# Fitting a nanobody to DndE

The binder covers a largely helical face of DndE, a bacterial DNA sulfur modification protein, along with a strand near the end of its chain. The binder is a nanobody that reaches this surface through its CDR2 and CDR3 loops and part of its framework.

Target sequence: MRPPVEHVRVSTKGKEILIKIKRRTGLEHWNEVCRVALCHSLSNPTSPPKLERVSDSTIDIEWKTFAGQYQKEFAAMIMLRSKQHGININDREEIAQYFRSHLERGIVSLQTSKDVSSLFHYSQHFELKDNP

Starting nanobody: EVQLVESGGGLVQPGGSLRLSCAASGRISDIGAMGWYRQAPGKGRELVAGISSDSSRTGYADSVKGRFTISRDNAKNTLYLQMNSLRPEDTAVYYCAFSLLPLPALLFGGMNYWGQGTLVTVSS

The two are predicted to dock like this:
Amino acid sequence: MRPPVEHVRVSTKGKEILIKIKRRTGLEHWNEVCRVALCHSLSNPTSPPKLERVSDSTIDIEWKTFAGQYQKEFAAMIMLRSKQHGININDREEIAQYFRSHLERGIVSLQTSKDVSSLFHYSQHFELKDNP
Amino acid sequence: EVQLVESGGGLVQPGGSLRLSCAASGRISDIGAMGWYRQAPGKGRELVAGISSDSSRTGYADSVKGRFTISRDNAKNTLYLQMNSLRPEDTAVYYCAFSLLPLPALLFGGMNYWGQGTLVTVSS
């Protein structure tokens, strides 16, 4: 499955929020916080607000680094929500913009989340396997 | 709206077994991943086991690998956790949770529905 974006980018405002979250939690890597942010937004069944003109920050994460071992699953999550929300799945620019909207909504939602650090404990000690 | 009800908790001696069940009702056609979490007294909530919508993928916390087995019966909309070789440190309130998203959602806070919890006490 093709990734929704080749590179995960974050707005200047988004980066400011992520810096505060990293300090609060002690997390070292942008990809970890961005995965949580994306999933928080995707779990909301409503479509995120369309992004208005935003400045890109210096955060630029290759899709492989962002998704790690979950490349197929993250791509599938975006495609599922895209179809549900009427995104033209054959329009790569529309999918990429939709992905960015979810990520930015998720970053904002993490700003007020109390349980962020407990979520990261699970990811370090939990292994997914295919069943025979 | 989905409602989740856990059952099967109780008091068991070390080395014993319990089987937890989690029955779902309501609008359930959109459910993806399911999982079991636990919360010991004074600790945070911990992901114990997770399973994909078609059961083709599962995952376990290192502390329970080889002892616990997760399964689901989609025809009955029920999630199970078979817990064997129980230890005192397994004592906790166990919660089932369902997500509208694929399996990684369990790791990154993408759960939509939570049960009320069932107490498991492992004590001599």
């Amino acid at each position: 499955m093709r990734p929704p974006v080749e590179h995960v980018r974050v707005s200047t405002k988004g980066k400011e929020i992520l810096i505060k979250i990293k300090r609060r939690t002690g997390l070292e890597h942008w990809n970890e916080v961005c995965r949580v942010a994306l999933c928080h937004s995707l779990s909301n069944p409503t479509s995120p607000p369309k992004l208005e003109r935003v400045s890109d920050s210096t955060i630029d994460i290759e899709w492989k680094t962002f998704a790690g071992q979950y490349q197929k699953e993250f791509a599938a999550m975006i495609m599922l929500r895209s179809k549900q929300h009427g995104i033209n799945i054959n329009d790569r620019e529309e999918i990429a913009q939709y992905f960015r909207s979810h990520l930015e909504r998720g970053i904002v939602s993490l700003q007020t989340s109390k349980d962020v650090s407990s979520l990261f404990h699970y990811s370090q000690h939990f292994e997914l396997k295919d069943n025979p | 709206e989905v409602q989740l009800v856990e059952s099967g908790g109780g008091l068991v001696q070390p080395g014993g077994s319990l089987r937890l069940s989690c029955a779902a009702s309501g609008r359930i056609s959109d459910i993806g991943a399911m999982g079991w979490y636990r919360q010991a007294p004074g600790k945070g909530r911990e992901l114990v086991a997770g399973i994909s919508s078609d059961s083709s993928r599962t995952g376990y916390a290192d502390s329970v690998k080889g002892r616990f087995t997760i399964s689901r019966d989609n025809a009955k909309n029920t999630l199970y956790l078979q817990m064997n070789s129980l230890r005192p440190e397994d004592t906790a309130v166990y919660y089932c949770a369902f997500s509208l998203l694929p399996l990684p959602a369990l790791l990154f806070g993408g759960m939509n529905y939570w049960g009320q919890g069932t107490l498991v006490t492992v004590s001599s």

Numbering runs sequentially along each chain rather than following an antibody scheme. All structures and outcomes here are computed predictions of the interface, not measurements. Each variant is built on and compared with the working design, the best so far. Replacements are always in the nanobody, and the residues they contact belong to DndE.

## 1. R57Q and G109Q

R57 in CDR2 forms salt bridges with E73 and D130, while G109 in CDR3 grazes H40 and L119. What does glutamine do at both positions?

Prediction: The variant is expected to bind much more weakly, and no reliable pose emerges. Lost charge or crowding at the glycine could be responsible.

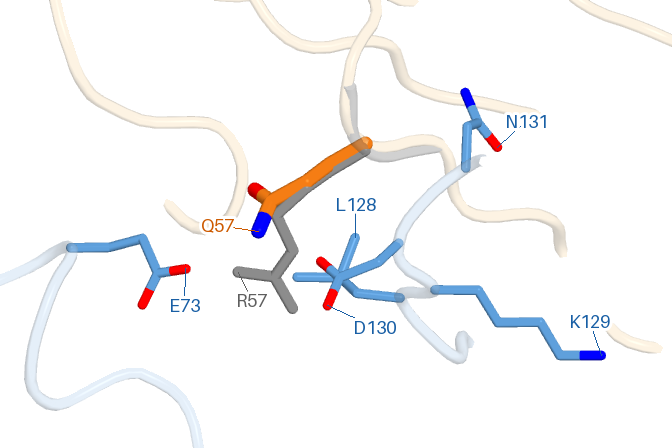
R57Q laid onto the earlier design's pose near E73 and D130, with the old side chain gray, the new one orange and target residues blue. Throughout, dashed lines are the polar contacts of just the one model drawn; the text goes by what most predictions agree on, which may be fewer bonds.

## 2. R57I and L103A

Besides its salt bridges, R57 rests against L128, as does L103 in CDR3. What if they become isoleucine and alanine?

Prediction: Expected affinity is about unchanged. I57 keeps the L128 contact without the salt bridges, and A103 hardly reaches it. Charge at position 57 therefore seems dispensable in this setting.

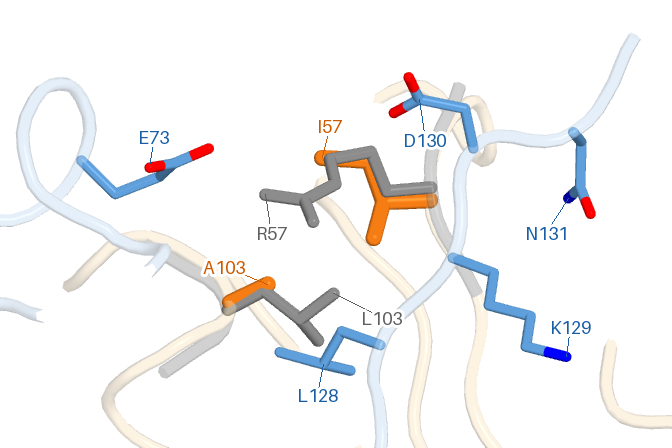
R57I and L103A with target E73, L128 and D130.

## 3. P102W and L107Y

In CDR3, P102 lies against M77, and L107 against Y70 and F126. How do large aromatics fare there?

Prediction: This variant comes out far behind in the prediction. With no trustworthy pose, it is only a guess that one or both rings are too bulky.

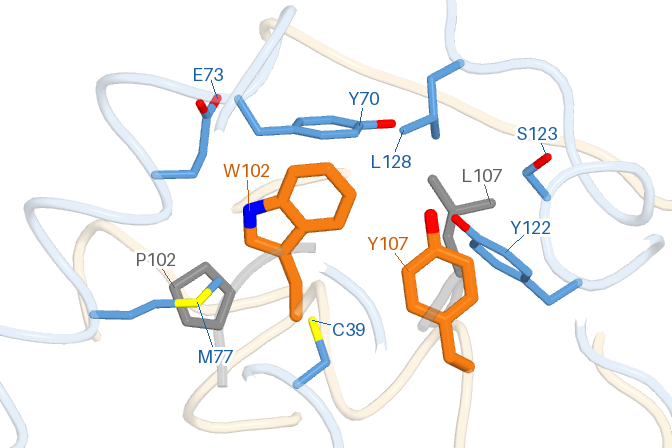
P102W and L107Y with target Y70, M77 and Y122.

## 4. L100N and L101Y

L100 in CDR3 brushes L80 and R81, and L101 sits on L42 and S43. What follows from asparagine and tyrosine?

Prediction: Modelled binding stays about level. Y101 shifts to M77 and L80 and hydrogen-bonds to R81, while the nanobody's N112 loses its bond to S43. These changes may cancel.

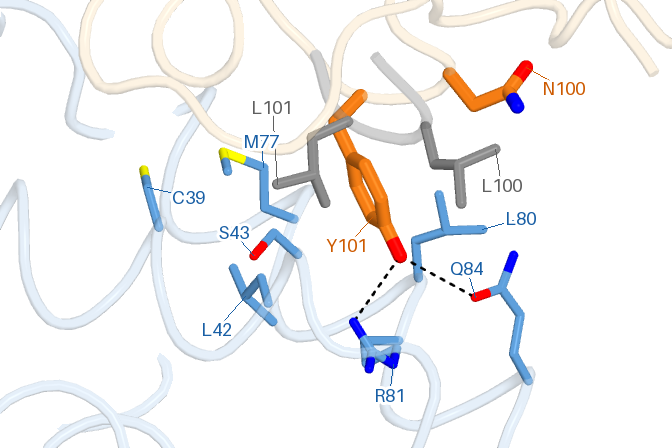
L100N and L101Y with target L42, M77, L80 and R81.

## 5. S55T, R57K and T58F

In CDR2, S55 and T58 hydrogen-bond to N131, T58 pairs its backbone with K129, and R57 bridges E73 and D130. What happens with threonine at 55, lysine at 57 and phenylalanine at 58?

Prediction: The variant is predicted to bind more tightly and becomes the working design. T55 keeps the N131 bond and K57 the D130 salt bridge. F58 retains the backbone pairing and spreads across K129, D130 and N131. That broader cover plausibly helps, though the three replacements are not tested separately.

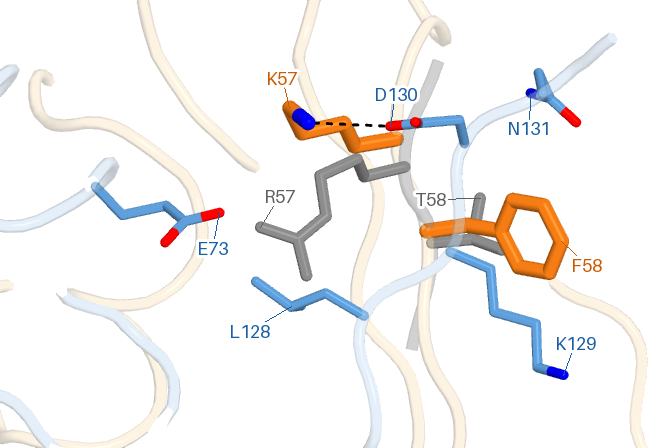
R57K and T58F with target K129, D130 and N131.

## 6. L101I, G109N and G110F

L101 contacts L42. In the same loop, G109 skims H40 and L119, and G110 skims C39 and S43. What do isoleucine, asparagine and phenylalanine bring?

Prediction: A large drop in affinity is expected. I101 and F110 both add helix contacts and N109 stays peripheral, but CDR2 loses the K57–D130 salt bridge and F58's packing against K129. Filling the glycine positions may shift the whole nanobody.

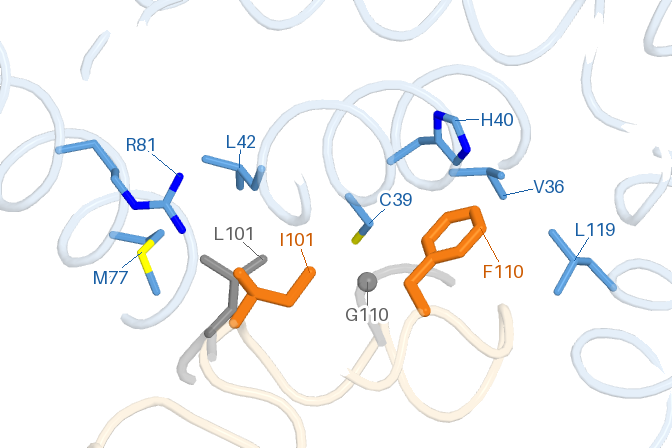
L101I and G110F with target C39, H40, L42 and L119.

## 7. F58H and L107V

F58 covers K129, D130 and N131, and L107 meets Y70 and F126. How do histidine and valine compare?

Prediction: The pair is predicted to bind more weakly. H58 keeps the backbone bond but packs only against N131, and V107 trades Y70 for S123. Either smaller side chain may leave useful surface uncovered.

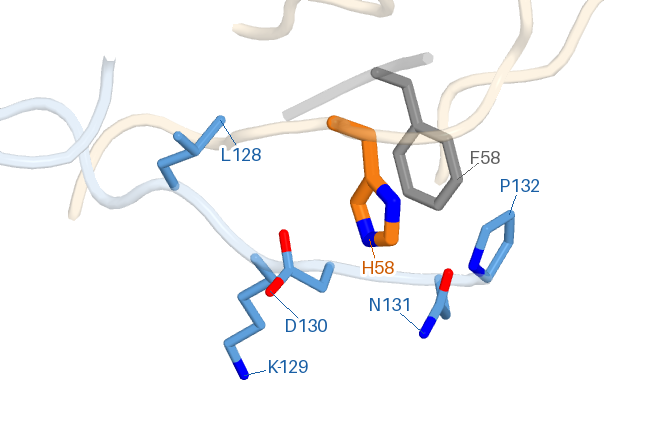
F58H with target K129, D130 and N131.

## 8. G50H and F58L

G50 in CDR2 only just reaches F126, and F58 lies along K129 to N131. What about histidine at 50 and leucine at 58?

Prediction: The variant falls far behind in the prediction. H50 gains packing against F126, but L58's side chain leaves K129 and D130. Leucine may be a poor substitute for a flat ring, and histidine may strain the former glycine site.

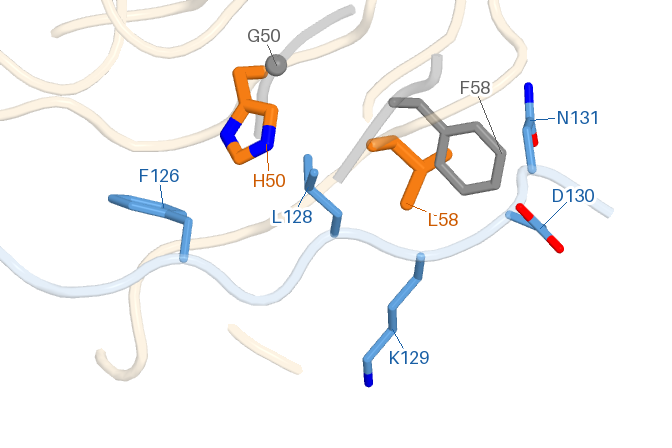
G50H and F58L with target F126, K129 and D130.

## 9. T55S, G59T and A105Y

T55 bonds to N131 through its backbone. G59 in CDR2 lightly touches F126 and E127, and A105 in CDR3 lightly touches C39 and M77. What do serine, threonine and tyrosine change?

Prediction: Computed binding hardly moves. S55 keeps the N131 bond, T59 engages F126 and the E127 backbone, and Y105 nestles among C39, L42, S43 and M77. N112 loses its S43 bond as Y105 makes one, but the contacts do not fully explain the lack of gain.

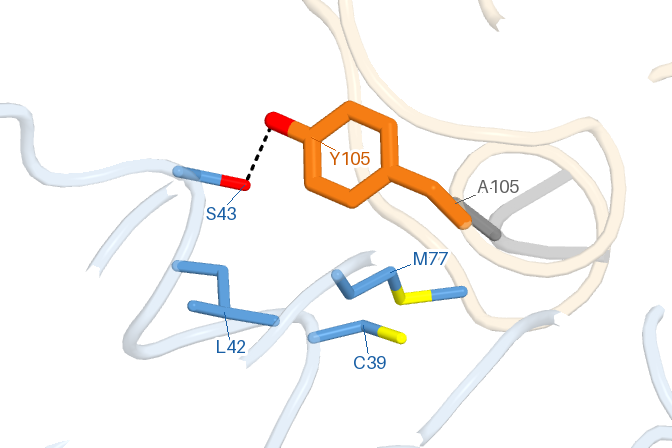
A105Y with target C39, L42, S43 and M77.

## 10. P104V and L107I

P104 in CDR3 sits among Y70, E73, M77 and L128, and L107 rests on Y70 and F126. How do valine and isoleucine fit?

Prediction: These replacements are expected to enhance affinity, and both enter the working design. V104 keeps its predecessor's contacts except L128, while I107 adds S123. The nanobody's Y60 also gains backbone pairing with E127. The branched side chains may seat the loop better on this largely hydrophobic patch.

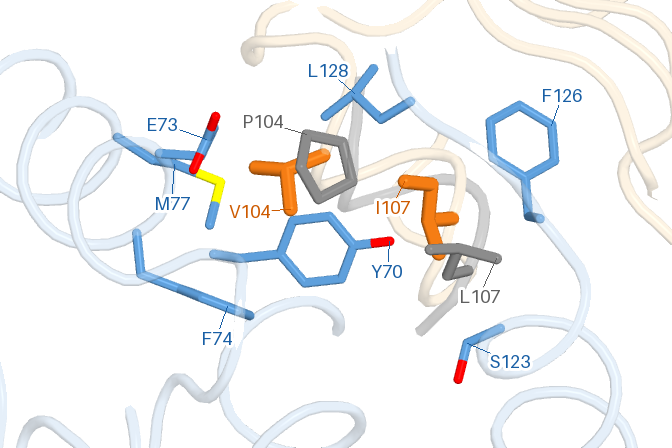
P104V and L107I with target Y70, M77, S123 and F126.

## 11. T55R and N112Y

T55's backbone bonds to N131, and N112 in CDR3 bonds to the backbone of S43. What comes of arginine and tyrosine?

Prediction: Weaker binding is predicted. R55 adds no contact, and Y112 exchanges the hydrogen bond for packing on S43, N44 and P45. P102 also leaves L80. Earlier variants lost the S43 bond without falling behind, so added bulk may contribute.

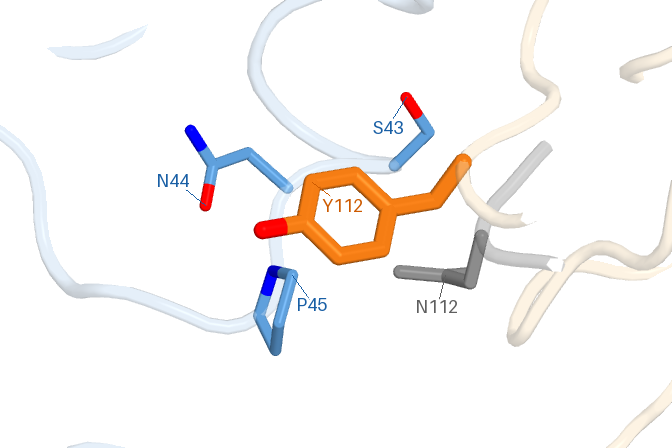
N112Y with target S43, N44 and P45.

## 12. S56D and K57L

S56 in CDR2 pairs its backbone with N131, and K57 forms a salt bridge with D130. What if they become aspartate and leucine?

Prediction: The variant comes out behind in the prediction. D56 engages N131 further and L57 lies along L128 to D130, but the salt bridge and T55's N131 bond disappear. Since isoleucine was tolerated at 57, the new negative charge near D130 may be part of the cost.

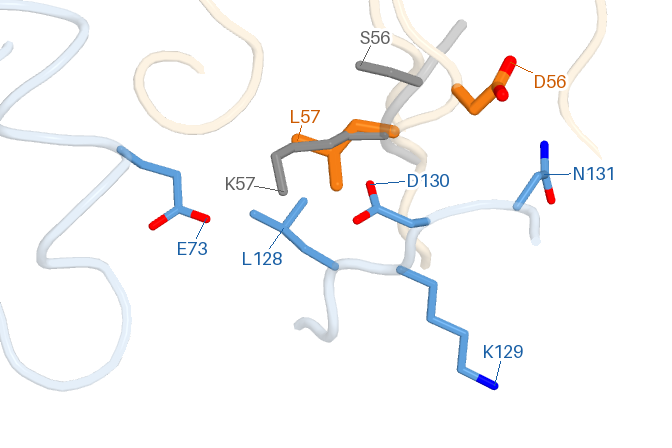
S56D and K57L with target L128, D130 and N131.

## 13. S52N and L101V

S52 in CDR2 has no lasting target contact, while L101 now touches L42, S43 and M77. What do asparagine and valine do?

Prediction: Tighter binding is predicted, making this the working design. N52 also stays clear of the target, and V101 swaps L42 for R81. Nearby L100 settles onto P45, and K57 onto E73 and L128. The shorter valine may let the nanobody sit closer, though an indirect effect of N52 is possible.

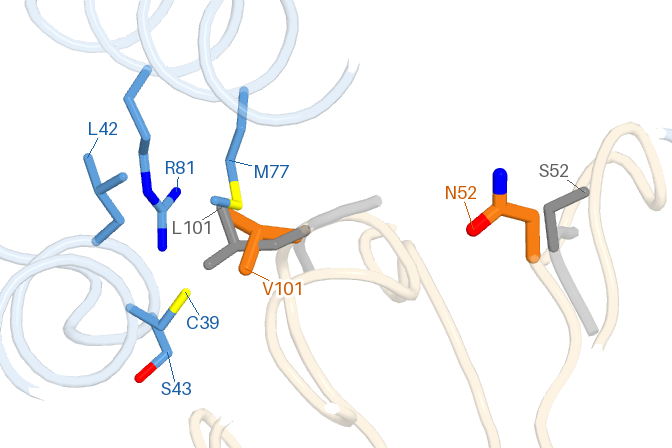
S52N and L101V with target S43, M77 and R81.

## 14. F58E and L100M

F58 spans K129 to N131, and L100 rests on P45. How do glutamate and methionine perform?

Prediction: They are expected to reduce affinity. M100 still meets P45, but E58 keeps only the backbone bond and forms no salt bridge with K129. Losing the ring's packing is a likely cause.

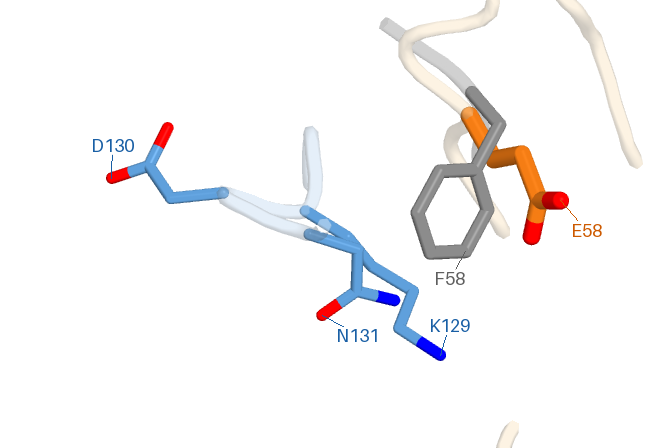
F58E with target K129, D130 and N131.

## 15. F58L and G110H

F58 lies across K129, D130 and N131, and G110 grazes C39 and S43. What results from leucine and histidine?

Prediction: Modelled binding is much weaker. L58 again packs only against N131. H110 contacts H40 and S43, while framework R45 loses a salt bridge with D115. Both reduced cover at 58 and crowding at 110 could contribute.

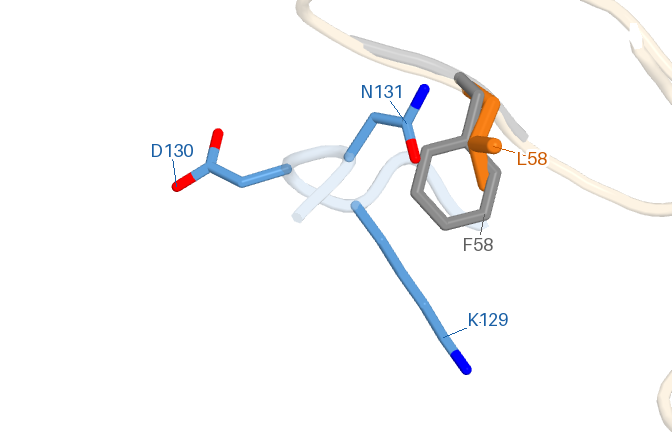
F58L with target K129, D130 and N131.

## 16. F58Q and N112A

F58 packs along K129 to N131, and N112 touches and hydrogen-bonds to S43. What do glutamine and alanine offer?

Prediction: This variant is predicted to bind more weakly. Q58 hydrogen-bonds to N131 but no longer packs against K129 or D130, and A112 loses contact with the target. The new polar bond apparently cannot offset those losses.

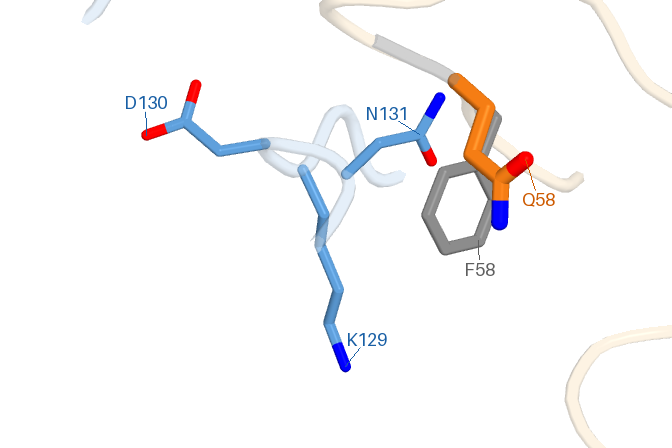
F58Q with target K129, D130 and N131.

## What DndE wants from a binder

The best design is variant 13, which carries S52N, S55T, R57K, T58F, L101V, P104V and L107I. It has a confidently modelled interface and is predicted to bind far more tightly than the starting nanobody.

Final nanobody: EVQLVESGGGLVQPGGSLRLSCAASGRISDIGAMGWYRQAPGKGRELVAGINSDTSKFGYADSVKGRFTISRDNAKNTLYLQMNSLRPEDTAVYYCAFSLVPLVALIFGGMNYWGQGTLVTVSS

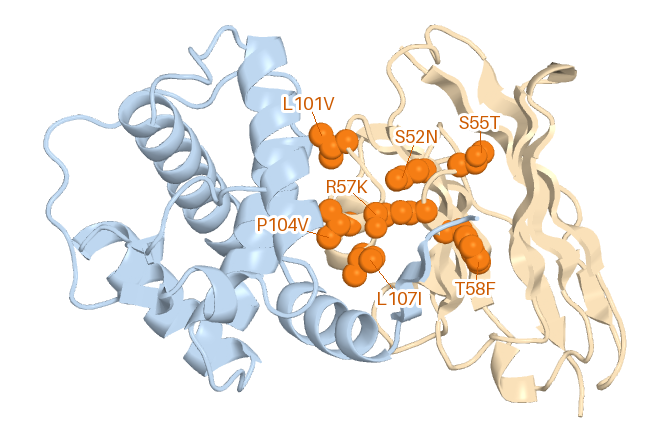
The final complex, with DndE pale blue, the nanobody pale orange and side chains that differ from the start as orange spheres.

Along the target's H125 to N131, the predictions favor backbone pairing from nanobody positions 56, 58, 60 and 62, with phenylalanine at 58. Every variant replacing that ring falls behind, although each carries another replacement too. Lysine at 57 suits the acidic E73 and D130, but its charge does not appear essential.

On the helices, the predictions favor compact hydrophobic side chains in CDR3: V101 and V104 around M77, and I107 between Y70 and F126. They accompany the unchanged F108, which lies among R35, V36, C39, Y70 and F74, and N112, which bonds to S43.

The predictions argue against replacing the glycines at 109 and 110, placing large aromatics at 102 and 107 together, or giving up the ring at 58 for a smaller or polar side chain.